The target is a PqqD family protein from Alphaproteobacteria.

Target sequence: MIHRQGDWVAARVGDEMVMMSVSNGQYLGLNMVGACIWDMLETPKSIDAIEAQLLTQFDVSAETCRAEVAAFIEKLAAQQAIAIDQQ

Starting nanobody, numbered sequentially along the chain: QVQLQESGGGLVQAGGSLRLSCTTSGRGASNMIKSWFRQAPGEEREFVGAIDGLFGKIYYADSVKGRFTISRDNAKNTFYLQMNSLKTEDTAVYYCAAADPFLSGYIAENYDYWGQGTQVTVSS

This is the structural model for those sequences.
């Protein structure tokens, strides 16, 4: 399960999103699809659940979606915006 | 690891055209957001345009709309900047860059991978 963590706050700018961590002093800009993923994580989600929802909203192959979502999740985890719980 | 290399820069007269190329390599590079930035001496880097690797959407800075065109050839792992109707204010070092999908394409700080740059000089 993937869940938000840390003191990251977000503000919407048009259909994009800007995230900021006060403790890290860092910014992260998300495009429309990245903002959708962050919104999904308001509650904990599996990577399968994230992928499934993106496939209903966007014209992208399942293989590409899974690979790119995994890479994005790793980036968010490295910036301490999310954590991954094993079940 | 993603690597980028620009080519095609040079000297051109105002009103002329020039085509820049950026060859990418590395796992996942084809799906990344790929962009062109430029930097004139004494100025900050300026966004020129980008292509979204996942969805193929292309977008441009207002200063270049209608004059510059971005395209790509995925078989060659290359994307291009066709610059037409060049002006002296287009003189700059042009950089290609790549960022993870889902990040904003306009923000230079989102880009982890950069080329070394290629000089474009537009003479009057």
């Amino acid at each position: 399960m993937i869940h938000r963590q840390g003191d990251w706050v977000a503000a919407r700018v048009g259909d994009e999103m800007v995230m900021m961590s006060v403790s890290n002093g860092q910014y992260l800009g998300l495009n429309m699809v990245g903002a959708c993923i962050w919104d999904m994580l308001e509650t904990p989600k599996s990577i399968d659940a994230i992928e499934a929802q993106l496939l209903t909203q966007f014209d992208v192959s399942a293989e590409t979606c899974r690979a790119e979502v995994a890479a994005f999740i790793e980036k968010l985890a490295a910036q301490q915006a999310i954590a991954i719980d094993q079940q | 690891q993603v690597q980028l290399q620009e080519s095609g820069g040079g000297l051109v007269q105002a009103g002329g055209s020039l085509r820049l190329s950026c060859t990418t390599s590395g796992r996942g590079a084809s799906n990344m957001i790929k962009s062109w930035f430029r930097q004139a001496p004494g100025e900050e880097r300026e966004f020129v345009g980008a292509i979204d690797g996942l969805f193929g959407k292309i977008y441009y800075a207002d200063s270049v709309k209608g004059r510059f065109t971005i395209s790509r050839d995925n078989a060659k792992n290359t994307f291009y900047l066709q610059m037409n109707s060049l002006k002296t204010e287009d003189t700059a070092v042009y950089y290609c860059a790549a960022a993870d999908p889902f990040l904003s394409g306009y923000i230079a700080e989102n880009y982890d991978y950069w080329g070394q740059g290629t000089q474009v000089t537009v003479s009057s």

All structures and binding outcomes here are computed predictions, and none are measured.

## Mutant 1: F102→W

Problem: In the binder's CDR3, F102 shares a backbone hydrogen bond with target N31 and nestles among V33, G34, I37, E68, V69 and F72. Does F102→W reduce affinity?

Solution: Yes, predicted affinity decreases, so the starting design remains the current lead. No reliable pose emerges, but tryptophan may be too bulky for this largely hydrophobic pocket between helices.

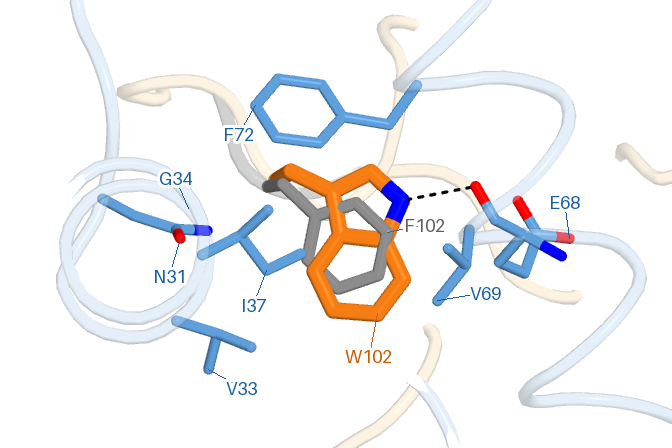
F102→W beside target V33, I37 and F72, with the old side chain gray, the new one orange and target residues blue. These views use one predicted model apiece and draw its polar contacts as dashes; some don't hold up in repeat predictions, and the text doesn't count them.

## Mutant 2: I107→F

Problem: I107, in CDR3, only grazes target G29. Does I107→F make a better binder?

Solution: No, predicted binding is about the same, and isoleucine stays. The ring rests against target V18 and G29, while binder P101 gains a hydrogen bond to target N31. Extra contact apparently need not bring extra affinity.

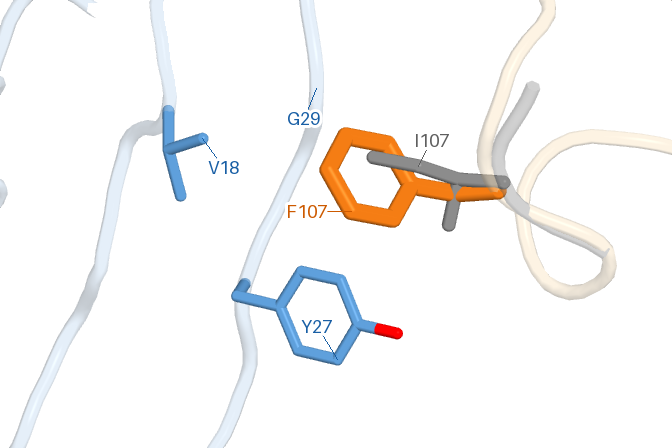
I107→F with target V18, Y27 and G29.

## Mutant 3: L103→A

Problem: CDR3's L103 lies against target L28 and K75, and its backbone hydrogen-bonds to target N31. How does L103→A compare with the current lead?

Solution: It is predicted to underperform badly and is dropped. There is no dependable pose to inspect, but alanine's lone methyl group probably cannot replace leucine's hydrophobic packing.

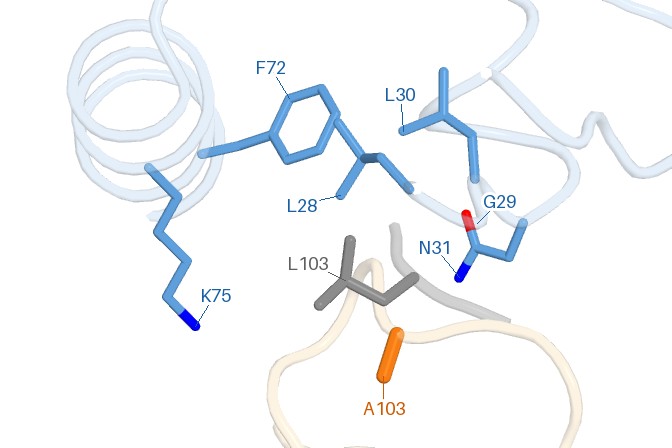
L103→A with target L28, N31, F72 and K75.

## Mutant 4: I33→P

Problem: The binder's I33, in CDR1, brushes target N31. Does I33→P retain, exceed or fall short of the current lead's binding?

Solution: It falls short in the prediction, so I33 stays. The pose is uncertain, and so light a contact explains little. Proline may distort the binder's own backbone.

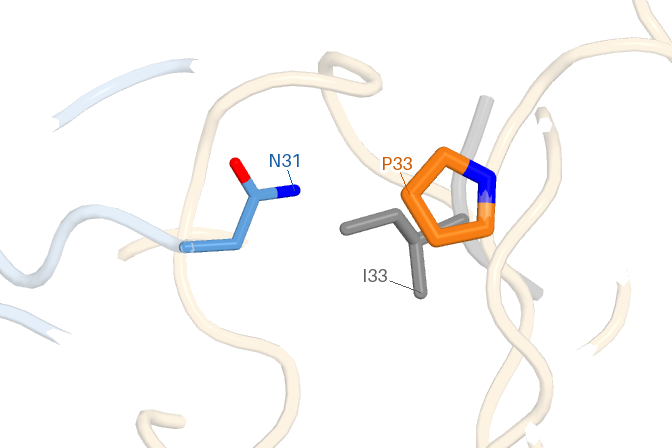
I33→P with target N31.

## Mutant 5: S104→D

Problem: S104, in CDR3, hydrogen-bonds to target E16 and pairs backbone to backbone with G29. Should we expect S104→D to keep, gain or lose binding?

Solution: It is expected to lose binding and is set aside. No trustworthy pose results, though repulsion between aspartate and target E16 is a plausible cause.

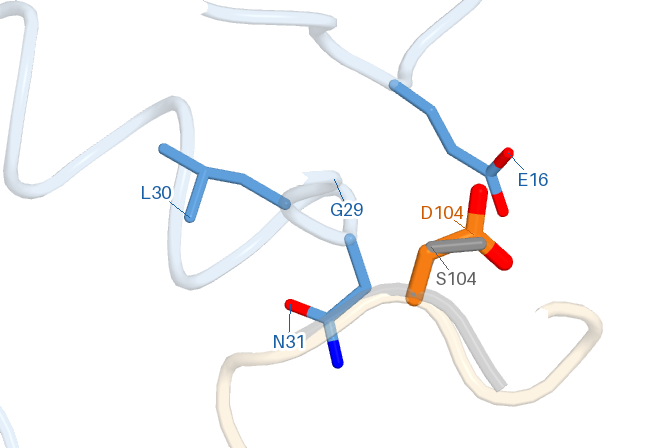
S104→D with target E16, G29 and L30.

## Mutant 6: D52→N

Problem: D52, in CDR2, makes no consistent contact with the target. Would D52→N bind more weakly or more strongly than the current lead?

Solution: Much more strongly, by prediction, and it becomes the lead. N52 only skims target N31, but binder D100 now meets target F72, and binder P101's backbone hydrogen-bonds to target N31. Removing a charge while keeping the side chain's shape may help CDR3 settle, though the direct contact hardly explains so large a gain.

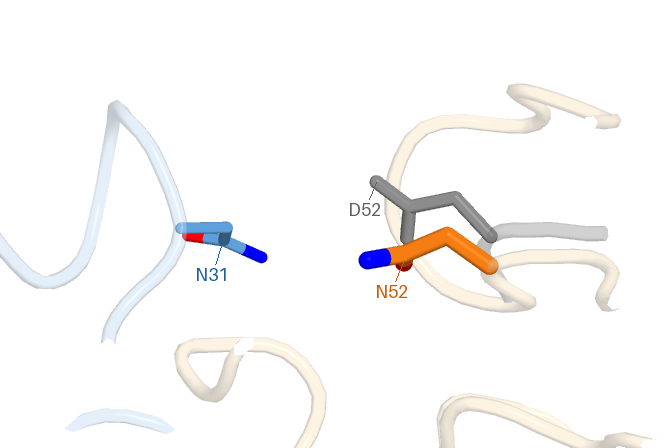
D52→N with target N31.

## Mutant 7: S104→T

Problem: Binder S104 still hydrogen-bonds to target E16 and the G29 backbone. Does S104→T reduce affinity?

Solution: No, predicted affinity seems steady, and serine stays. Threonine gives up the bond to target E16 but keeps the backbone pairing and touches E16, G29 and L30. Being small and neutral may be what counts here.

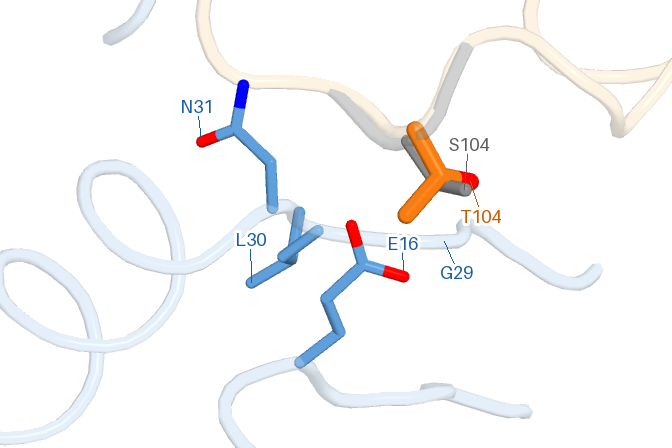
S104→T with target E16, G29 and L30.

## Mutant 8: F102→Y

Problem: Binder F102 occupies the pocket lined by target V33, I37, V69 and F72. Does F102→Y make a better binder?

Solution: No, it is predicted to make a far worse one and is rejected. Tyrosine keeps the same contacts, so these do not explain the drop. Its hydroxyl may be costly to bury in a snug, nonpolar space.

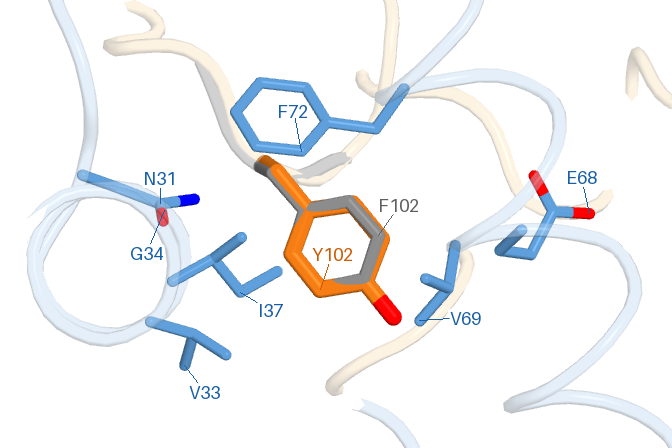
F102→Y with target V33, I37, V69 and F72.

## Mutant 9: L54→I

Problem: L54, in CDR2, leans on target V60 and E68. How does L54→I fare against the current lead?

Solution: It is predicted to underperform, so leucine stays. Isoleucine keeps both neighbours and adds target T64, leaving no lost contact to blame. Branching closer to the backbone may suit this loop less well.

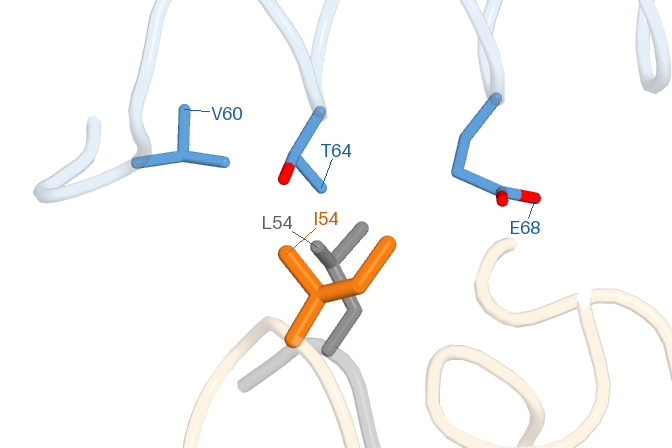
L54→I with target V60, T64 and E68.

## Mutant 10: N110→D

Problem: CDR3's N110 hydrogen-bonds to the backbone of target G29. Does N110→D retain, exceed or fall short of the current lead's binding?

Solution: Its predicted binding exceeds the lead's, and the mutation joins D52→N. Aspartate keeps that bond, touches target L28 and bonds through its own backbone to target K75. Some contacts elsewhere disappear, including binder S104's bond to target E16. A carboxylate may accept the G29 hydrogen bond more strongly, with the nearby lysine favoring its charge.

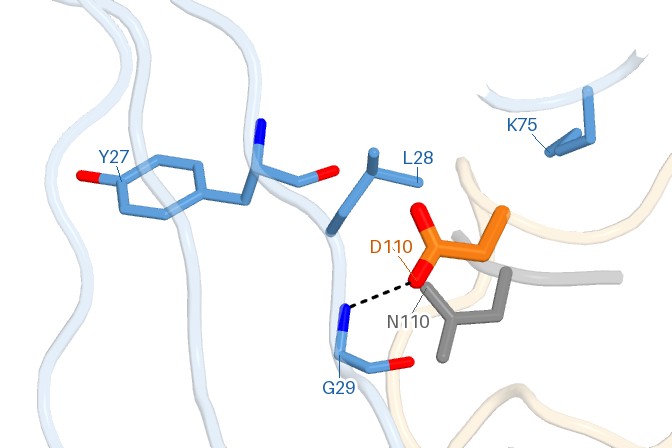
N110→D with target L28, G29 and K75.

## Mutant 11: F102→W

Problem: In the current lead, F102 retains its pocket contacts apart from target G34. Should F102→W keep, gain or lose binding in this background?

Solution: It is expected to lose a great deal, and phenylalanine stays. Tryptophan sits in the pocket and reaches target G34, but binder D100 loses its hold on target F72. The larger ring plausibly fits only by displacing part of the loop.

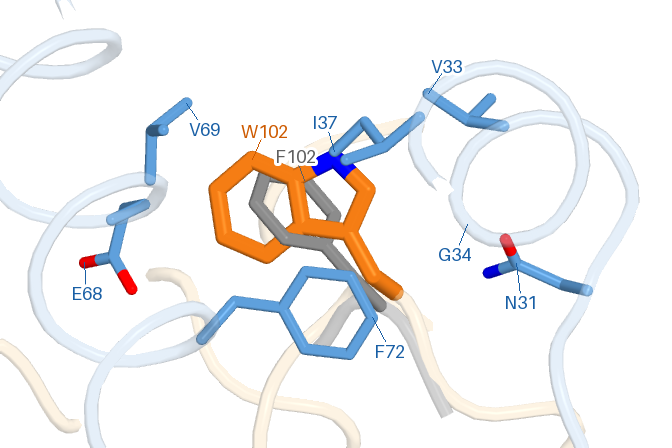
F102→W with target G34, I37, V69 and F72.

## Mutant 12: S104→K

Problem: Binder S104 now lies against target G29 and L30, still pairing with the G29 backbone. Would S104→K bind more weakly or more strongly?

Solution: Far more weakly, the prediction says, so the lead stands. Lysine keeps the pairing and reaches target E16 without forming a salt bridge, while binder D110 loses its contacts with target L28, G29 and K75. With aspartate also unfavorable, this position seems to need a small, uncharged residue.

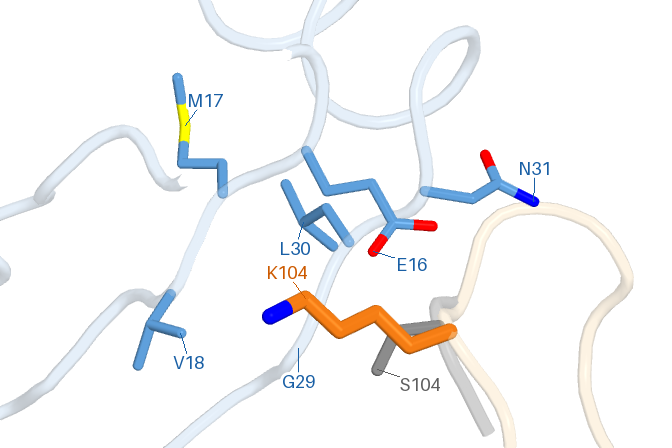
S104→K with target E16, G29 and L30.

## Mutant 13: L103→I

Problem: Binder L103 presses against target L28, and its backbone bonds to target N31. Does L103→I reduce affinity?

Solution: Yes, computed affinity decreases, and leucine is kept. The backbone bond survives, but the contact with target L28 is gone. Together with the alanine result, this suggests that leucine's reach and shape matter beyond hydrophobicity alone.

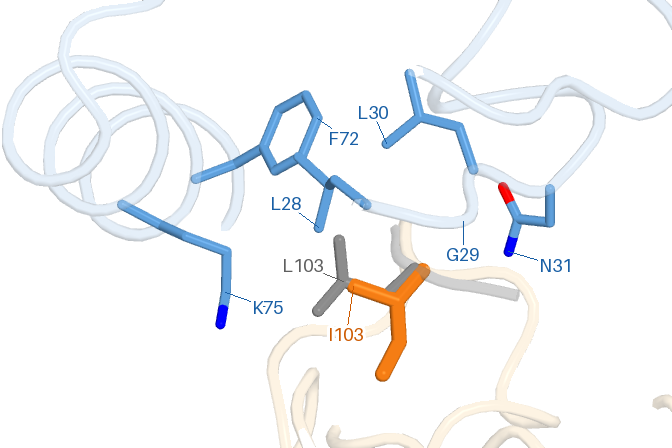
L103→I with target L28, N31 and F72.

## Mutant 14: N52→P

Problem: N52, in CDR2, makes only glancing contact with target N31. Does N52→P make a better binder?

Solution: No, a worse one is predicted, and asparagine stays. Proline has no consistent target contact, although binder L54 gains one with target T64. Losing the amide or constraining the CDR2 backbone could be responsible.

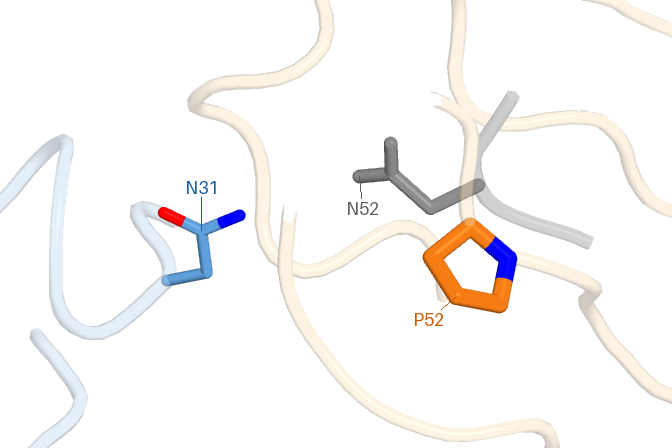
N52→P with target N31.

## Mutant 15: D100→H

Problem: CDR3's D100 touches target F72, hydrogen-bonds to its backbone and sits near the likewise negative E68. How does D100→H compare with the current lead?

Solution: It is predicted to outperform the lead and takes its place. Histidine keeps the bond to target F72, adds bonds to E68's side chain and backbone, and rests against E68, A71 and F72. It probably helps by replacing charge repulsion with hydrogen bonding and ring packing along this helix.

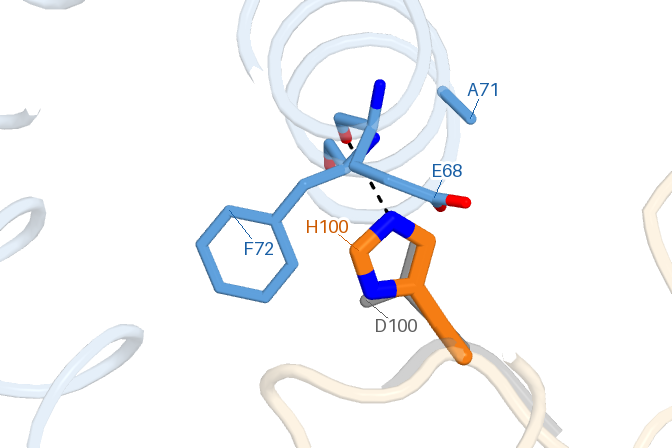
D100→H with target E68, A71 and F72.

## Mutant 16: N52→Q

Problem: Binder N52 still just brushes target N31. Does N52→Q retain, exceed or fall short of the current lead's binding?

Solution: Modelled binding falls short, so asparagine remains. Glutamine makes the same faint contact, which leaves the loss unexplained. Across the residues tried here, a short, neutral amide may best support the binder's loops.

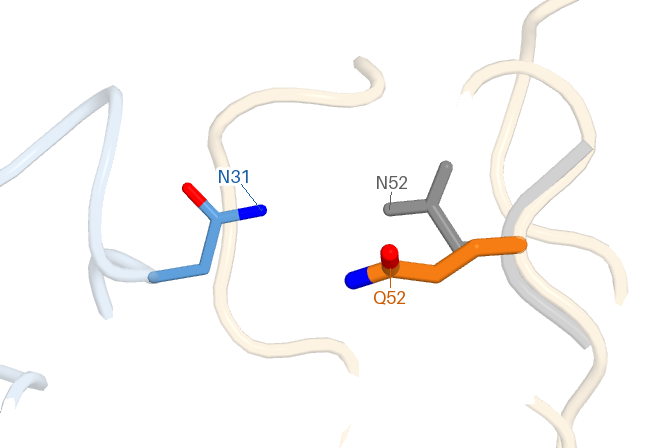
N52→Q with target N31.

## Mutant 17: I107→M

Problem: In the current lead, CDR3's I107 rests on target Y27 and L28. Is I107→M expected to keep, gain or lose binding?

Solution: It is expected to keep it, and the lead is unchanged. Methionine touches the same target residues. As with phenylalanine earlier, the position appears tolerant of different hydrophobic shapes.

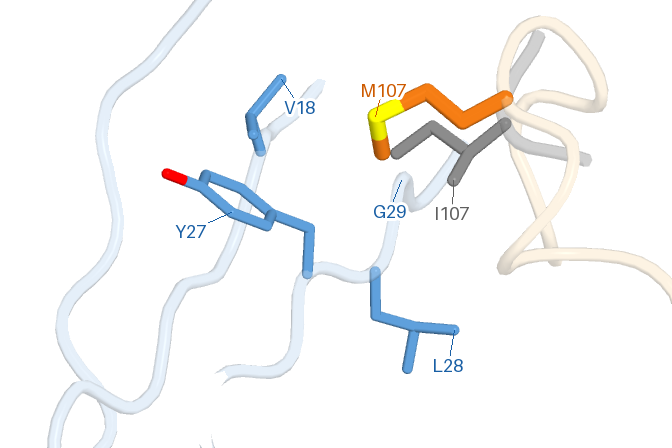
I107→M with target Y27 and L28.

## What the predictions favor

The best design overall carries D52→N/D100→H/N110→D and is predicted to bind far better than the start, with a confidently modelled interface.

Final sequence: QVQLQESGGGLVQAGGSLRLSCTTSGRGASNMIKSWFRQAPGEEREFVGAINGLFGKIYYADSVKGRFTISRDNAKNTFYLQMNSLKTEDTAVYYCAAAHPFLSGYIAEDYDYWGQGTQVTVSS

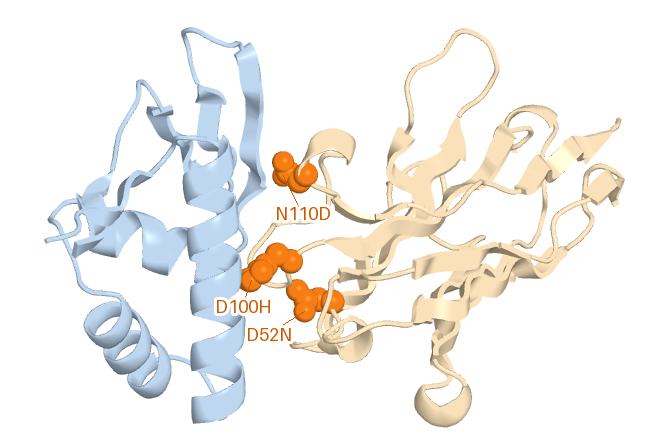
The final complex, with the target pale blue, the binder pale orange and the side chains that differ from the start as orange spheres.

CDR3 carries most of the interface. The predictions favor phenylalanine at binder position 102, in the pocket formed by target V33, I37, V69 and F72, and leucine at 103, against target L28 and F72. Serine or threonine suits binder position 104. Backbone hydrogen bonds tie this stretch to target G29 and N31.

Around that core, they favor histidine at binder position 100, facing target E68, and aspartate at 110, bonding to the target's G29 backbone. Binder position 107 accepts isoleucine, phenylalanine or methionine. In CDR2, asparagine is preferred at 52 despite its minimal contact, and leucine at 54. Binder F55 contacts target V33 and V60, and binder D112 forms a salt bridge with target K75, though neither is varied here.

The predictions argue against a larger or hydroxyl-bearing ring at binder position 102, alanine at 103, isoleucine at 54 or 103, and either charge at 104. They also disfavor proline at 33 or 52, glutamine at 52, and aspartate at 52 or 100.